The starting design is a 72-residue minibinder with three helices, and it has no well-defined place on its target, a DUF4376 domain-containing protein from the Terrabacteria group. All structures here are computed, and every outcome comes from scoring those modelled interfaces rather than from measurement.

Target sequence: MNNTRIDYLYRDADNYKRDNTCVVAGAITEEQKEAILDSLDDGEYFIPKLVGMPEKKFDTYDPQADHPFFELGPASFNHTDDDPTLELTVAELVERFRAHKEKWFAIDYDNALSMVRVLVDNLVNDEGGHSQDAIKRLFELGFEASDLLCLDFQKSDIEYVQSQMAEEK

Starting binder: SLYGRQPMSEEEKRRLVAYLGLIIAALLGDRPELAEEFIAALEEAAERSETFDDFEARNRDLAAEFGERARQ

Modelled complex:
């Protein structure tokens, strides 16, 4: 009947702040709220794009001040009659948070990306077959297409594997 | 980002190793014993690293070594 508004914060390295909000379908329960809070990095931090939530940072990328983490806490959850702004339900959101417990880090850290890209370049042939097998395994592990783009897989290979996996269902 | 020269906390090391390990296991899915060896080397590299730059340099060397071995 009621929906849930979630308010969360981006704070850059210089302590400038941007307020974020979204509305998800369904009234969050105390158990579901506790599950989300239990999944947070250091009890407070998460990466919204990994769970399907929007990200309002500052208008320009600043690699010296930018980081991927947003802040969420017990006061972030409020029931509302506002229409959902996401296509996710509360239950689906909870499962995404659970899946990221102890896995909150941004692939787009320059050092992390270079580590993985060298491995990908050395192990994945330029001919589509090996790359597609790796992409499929990564999807089966719960990686998303945006993660794979950050890992420098080809968009055409990612899309092909997605279409094949959808066809197999 | 500024993270390259910053010290790595033990929690950051653990999380990055876990994430890289999932990727290694997927990329070397046909060679699980090689993947296991690579992940163990990555854990040791993380233990010895003080900064993200240090860890990245060690991992670049490991990725080249294990990439070559994976082609055999």
């Amino acid at each position: 009947m009621n929906n849930t508004r979630i308010d969360y914060l981006y704070r850059d390295a210089d302590n400038y702040k941007r307020d974020n909000t979204c509305v998800v379908a369904g009234a969050i329960t105390e158990e579901q709220k506790e599950a989300i809070l239990d999944s947070l990095d250091d009890g407070e931090y998460f990466i919204p794009k990994l769970v399907g939530m929007p990200e309002k940072k500052f208008d320009t990328y600043d690699p010296q001040a930018d980081h991927p983490f947003f802040e969420l806490g017990p006061a972030s959850f409020n029931h509302t009659d506002d229409d959902p702004t996401l296509e996710l339900t509360v239950a689906e959101l909870v499962e995404r948070f659970r899946a990221h417990k102890e896995k909150w880090f941004a692939i787009d850290y320059d050092n992390a990306l270079s580590m993985v890209r060298v491995l990908v370049d050395n192990l994945v042939n330029d001919e589509g077959g090996h790359s597609q097998d790796a992409i499929k395994r990564l999807f089966e592990l719960g990686f998303e297409a945006s993660d794979l783009l950050c890992l420098d897989f080809q968009k055409s290979d990612i899309e092909y594997v997605q279409s094949q996996m959808a066809e197999e269902k | 980002s500024l993270y390259g020269r910053q010290p790595m906390s033990e929690e950051e090391k653990r999380r990055l190793v876990a994430y890289l390990g999932l990727i290694i296991a997927a990329l070397l899915g046909d060679r699980p014993e090689l993947a296991e060896e690579f992940i163990a080397a990555l854990e040791e590299a993380a233990e010895r690293s003080e900064t993200f730059d240090d860890f990245e340099a060690r991992n670049r060397d490991l990725a080249a070594e294990f990439g070559e071995r994976a082609r055999q």

## Step 1: Positions 1 and 14

Changing the binder's S to G at position 1 and R to Y at position 14 lowers predicted affinity. The first mutation removes a side chain from the opening loop, and the second trades a charge on helix 1 for an aromatic ring. Neither design docks reliably, so no contact explains the drop. The start remains the running best.

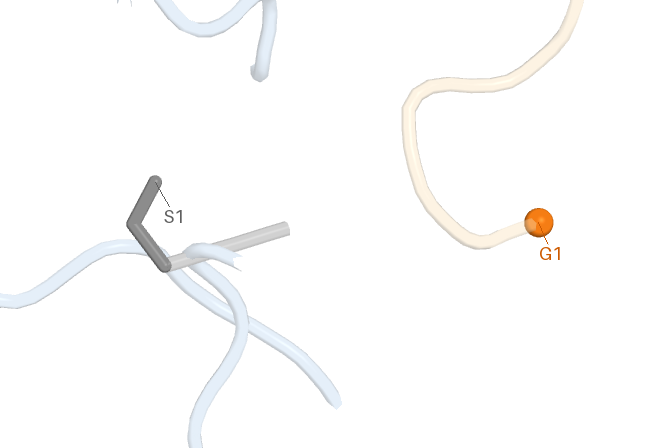
S1G, with no target residue near enough to draw; close-ups show the old side chain in gray, the new one in orange and target residues in blue. Only one of the repeated predictions is pictured each time, with dashes for its possible hydrogen bonds; only those that persist from model to model count as bonds in the text.

## Step 2: Position 2

L to F at position 2 leaves predicted affinity about the same. This loop residue becomes larger and aromatic, but the binder's placement stays uncertain, and the mutation is not kept.

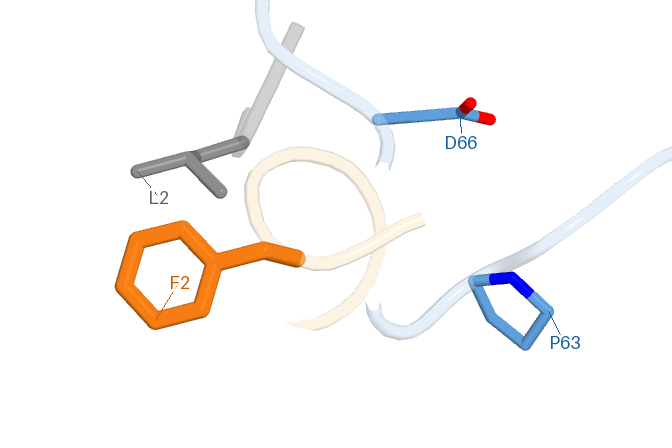
L2F, with target P63 and D66.

## Step 3: Positions 30 and 52

The predicted effect of D to E at position 30 with F to M at position 52 is negative. A loop acid gets longer, and a rigid ring on helix 3 becomes a flexible chain. With no dependable pose, neither can be singled out, and both are dropped.

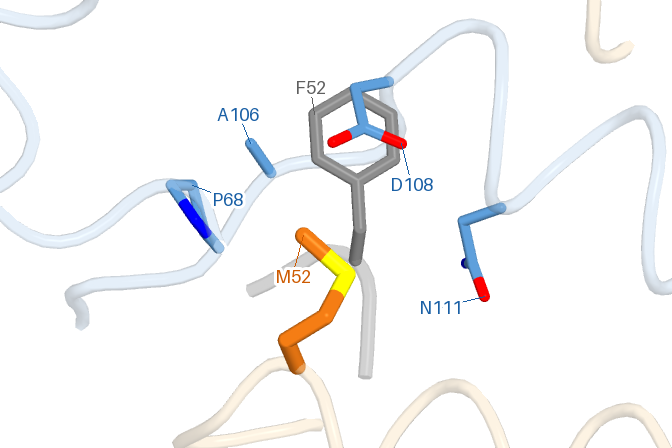
F52M, with target P68, A106, D108 and N111.

## Step 4: Positions 63, 64 and 66

A to R at positions 63 and 64, together with F to I at position 66, gives lower predicted affinity. Helix 3 gains long, positive side chains and loses a ring. The binder still finds no settled site, leaving the cause open and the running best unchanged.

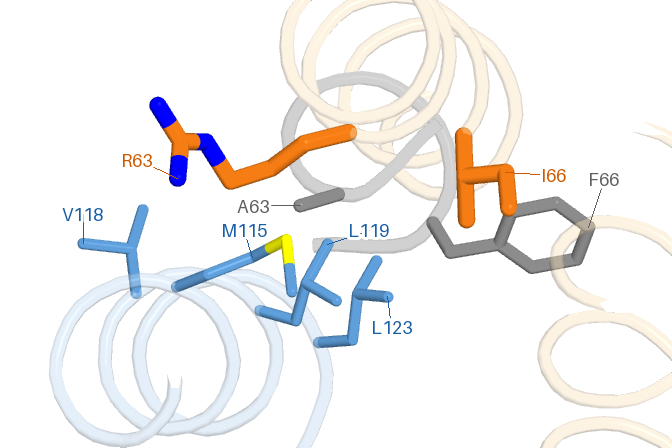
A63R and F66I, with target M115, V118, L119 and L123.

## Step 5: Position 71

With R to K at position 71, the predicted effect is neutral. The lysine preserves the positive charge at the end of helix 3 and just brushes target N122 and D126. Such light contact appears to add little, and R71 stays.

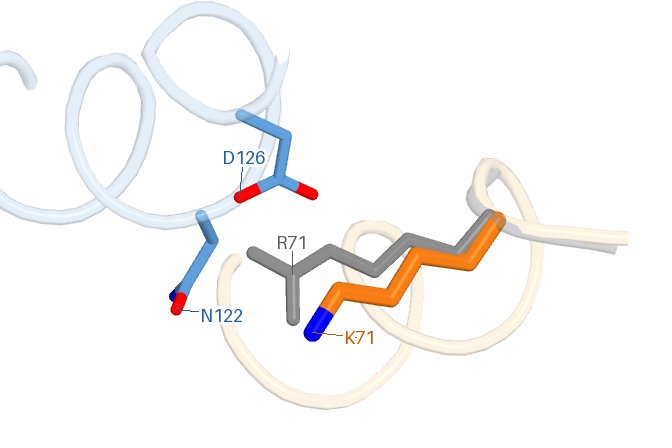
R71K, with target N122 and D126.

## Step 6: Positions 23 and 71

Predicted affinity is lower after I to L at position 23 and R to S at position 71. One mutation moves a side-chain branch on helix 1, while the other removes length and charge from helix 3. The docking is too uncertain to tell which matters, and neither is kept.

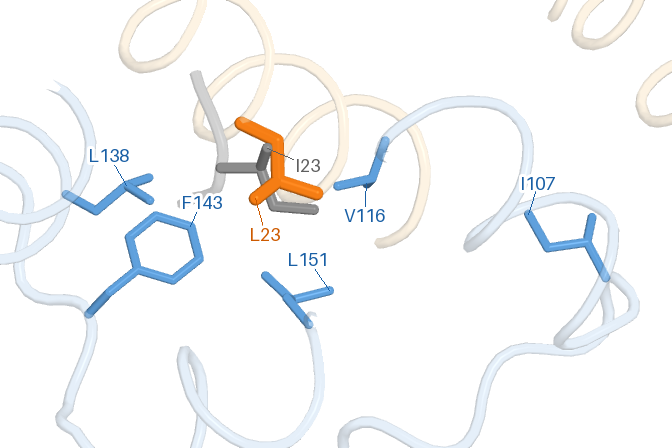
I23L, with target I107, V116, L138, F143 and L151.

## Step 7: Positions 3 and 15

Y to L at position 3 and R to F at position 15 make predicted affinity much higher. The binder now has a defined pose, in which L3 in the opening loop lies against target I107 and N111, and F15 on helix 1 meets target F105.

Both new side chains are nonpolar, and replacing a charged arginine with a ring plausibly suits a neighbour like F105. Because they arrive together, the credit cannot be divided. This pair becomes the running best.

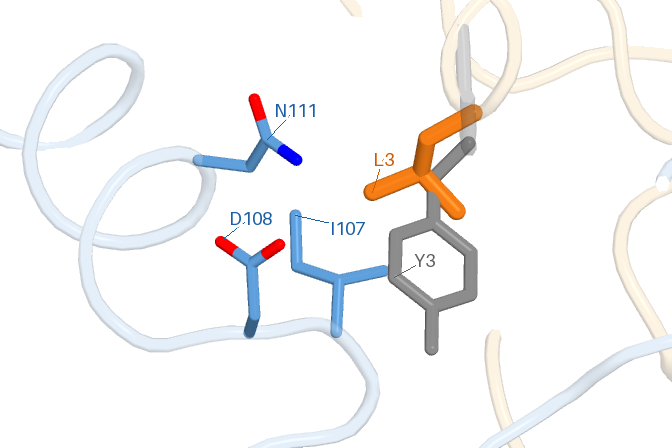
Y3L, with target I107, D108 and N111.

## Step 8: Positions 7 and 14

P to L at position 7 plus R to S at position 14 produces essentially no change in predicted affinity. Neither the loop position nor the helix 1 position touches the target consistently, before or after. Binder L2 picks up target Y45 without an evident net benefit, and the running best stands.

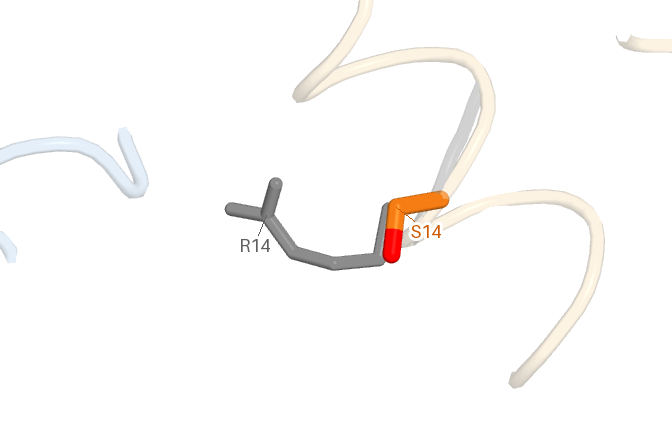
R14S, with no target residue near enough to draw.

## Step 9: Position 23

For I to H at position 23, the predicted effect is strongly negative. In the running best, this helix 1 isoleucine nestles among target V116, L119, L138 and F143, all hydrophobic. With histidine, the defined pose is lost. A polar ring probably fits this greasy patch poorly, since its nitrogens would be buried without hydrogen-bond partners. I23 stays.

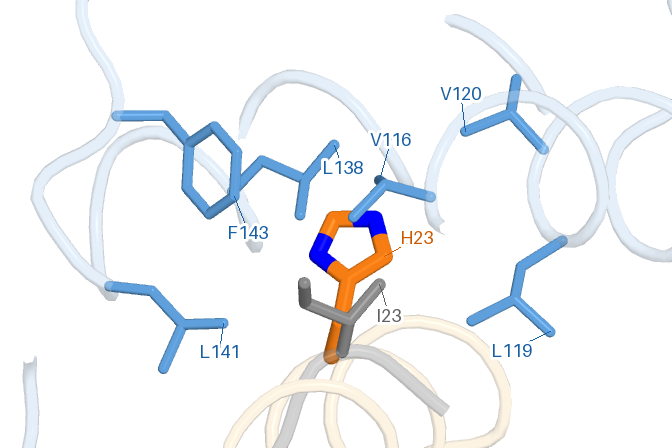
I23H laid onto the earlier pose, with target V116, L119, V120, L138, L141 and F143.

## Step 10: Position 60

Predicted affinity is far lower with R to M at position 60. The arginine on helix 3 rests against target V118, and the methionine variant no longer docks convincingly. Methionine could in principle cover a valine too, so this contact does not explain so large a loss. Arginine's charge or reach may matter in some other way, and R60 is retained.

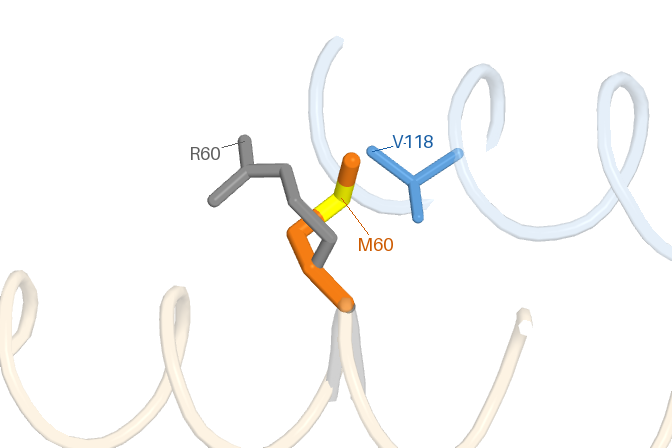
R60M laid onto the earlier pose, with target V118.

## Step 11: Position 16

L to Y at position 16 has a positive predicted effect. The leucine on helix 1 contacts target I107, and the tyrosine holds that contact while reaching A112. A small alanine plausibly leaves room for a broad ring.

The pose also shifts. Binder F52 moves from target I107 to N111 and M115, and binder E11 meets target F105. Meanwhile, binder L3 leaves target N111 and binder I23 leaves target L138. The gain may therefore reflect the whole reseating. Y16 joins the running best.

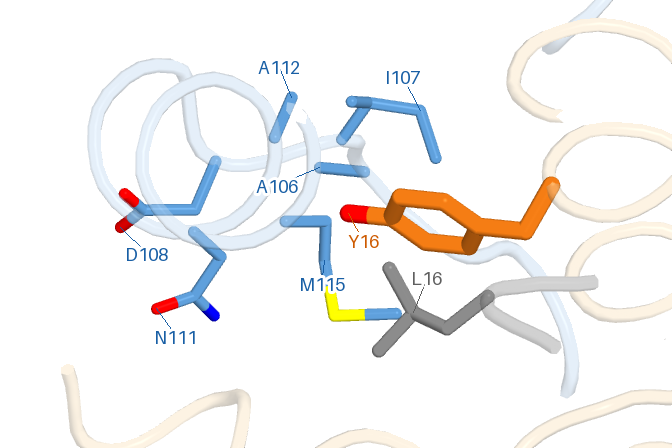
L16Y, with target A106, I107, D108, N111, A112 and M115.

## Step 12: Positions 19, 29 and 59

Y to F at position 19, G to P at position 29 and N to L at position 59 together give higher predicted affinity. On helix 1, F19 keeps the tyrosine's contact with target V116 and adds F143. In the following loop, P29 presses against target R137, which glycine only grazed. On helix 3, L59 extends the asparagine's contact with target M115 to include V118.

Each mutation makes its side chain more hydrophobic, which likely suits this surface, though none is tested alone. Binder Y16 also gains target M115. The improvement comes despite losing the backbone hydrogen bond from binder A26 to target R137, and the contacts of binder E11 and E56 with target F105 and M115, respectively. All three mutations carry forward.

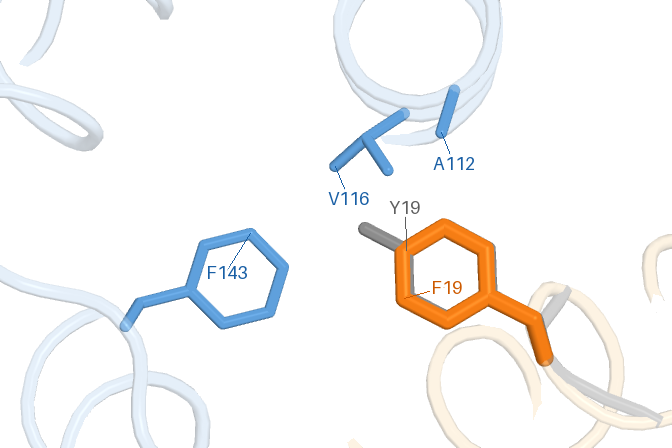
Y19F, with target A112, V116 and F143.

## Step 13: Positions 12, 16 and 19

Combining E to L at position 12, Y to F at position 16 and F to L at position 19 lowers predicted affinity. Along helix 1, L12 makes new contacts with target F105 and I107, and F16 keeps the tyrosine's partners, A112 and M115. L19, however, loses the ring's hold on target V116 and F143.

Binder L20 and I23 gain target V116 and L138, respectively, apparently without compensating. The lost ring at 19 is a plausible cause, but it is not isolated. The running best is unchanged.

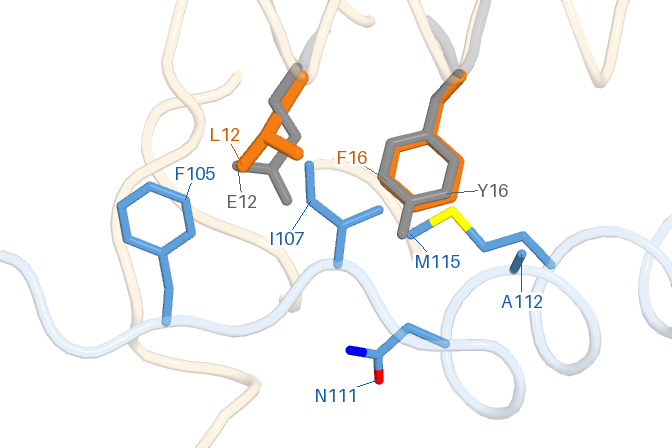
Y16F and E12L, with target F105, I107, N111, A112 and M115.

## Step 14: Positions 8 and 64

M to L at position 8 and A to R at position 64 are about neutral for predicted affinity. The loop residue at 8 has no lasting target contact in either form, and the helix 3 residue at 64 only skims target N122 whatever its length. The pose shifts, but neither mutation is kept.

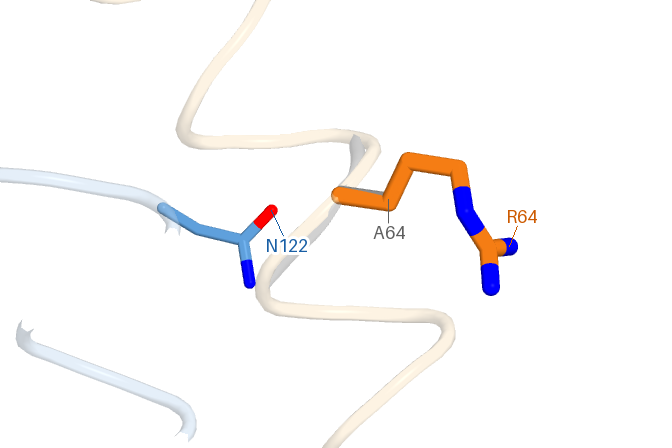
A64R, with target N122.

## Step 15: Position 26

The predicted effect of A to E at position 26 is negative. The alanine on helix 1 sits lightly against target R137 and L141. Glutamate forms a salt bridge with R137 and leans on L141, while binder E11 regains target F105.

But the new charge also lies close to target E140. That repulsion, plus the cost of shedding water beside a leucine, may outweigh the salt bridge. A26 stays.

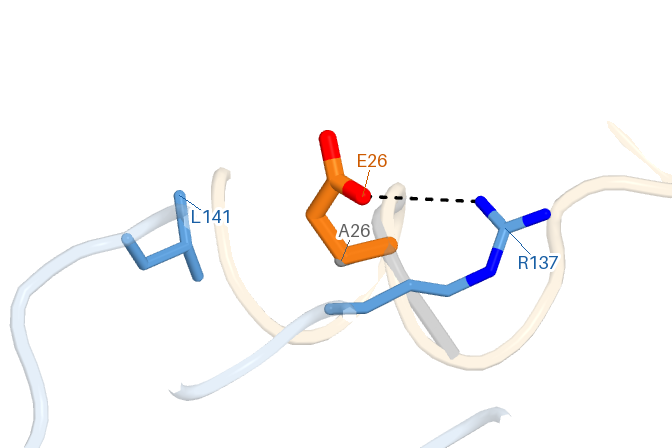
A26E, with target R137 and L141.

## The resulting design

The overall best is the design from step 12, carrying Y3L, R15F, L16Y, Y19F, G29P and N59L. Its modelled interface is well defined, and its predicted affinity is far higher than the start's.

Final binder: SLLGRQPMSEEEKRFYVAFLGLIIAALLPDRPELAEEFIAALEEAAERSETFDDFEARLRDLAAEFGERARQ

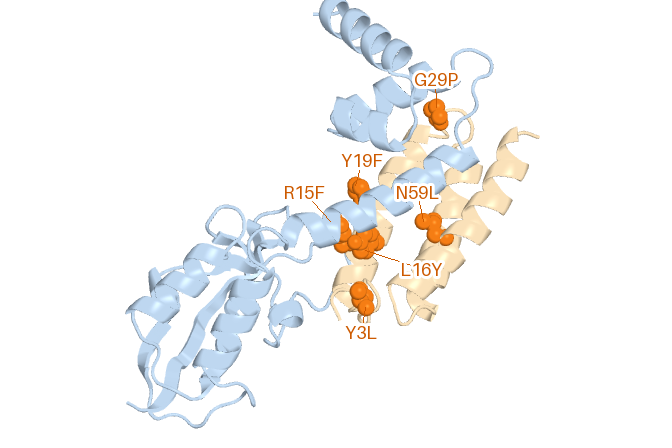
The whole final complex, with the target in pale blue, the binder in pale orange and side chains that differ from the start as orange spheres.

## What this target wants

The predictions favor hydrophobic coverage of the target helix running from A112 to L123 and of nearby A134, L138 and F143. Binder helix 1 supplies much of it, with rings at 16 over target A112 and M115 and at 19 over V116 and F143. Aliphatic L20, I23, I24 and L27 on the binder surround target L119, while binder L28 and F38 cover target L123.

From binder helix 3, nonpolar F52, F55 and L59 gather on target M115, and R60 rests on target V118. Polar contacts finish the edges, with hydrogen bonds from binder E56 to target S114 and from binder R71 to the backbone of target N122. Binder L3 and F15 accompany the large early gain, although neither is among the final interface's main contacts.

The predictions argue against histidine at binder position 23, methionine in place of R60, and an acid at 26 near target E140. More tentatively, they discourage giving up the ring at 19. Swaps at positions that scarcely meet the target, such as 7, 8 and 64, bring no predicted benefit in the combinations tried.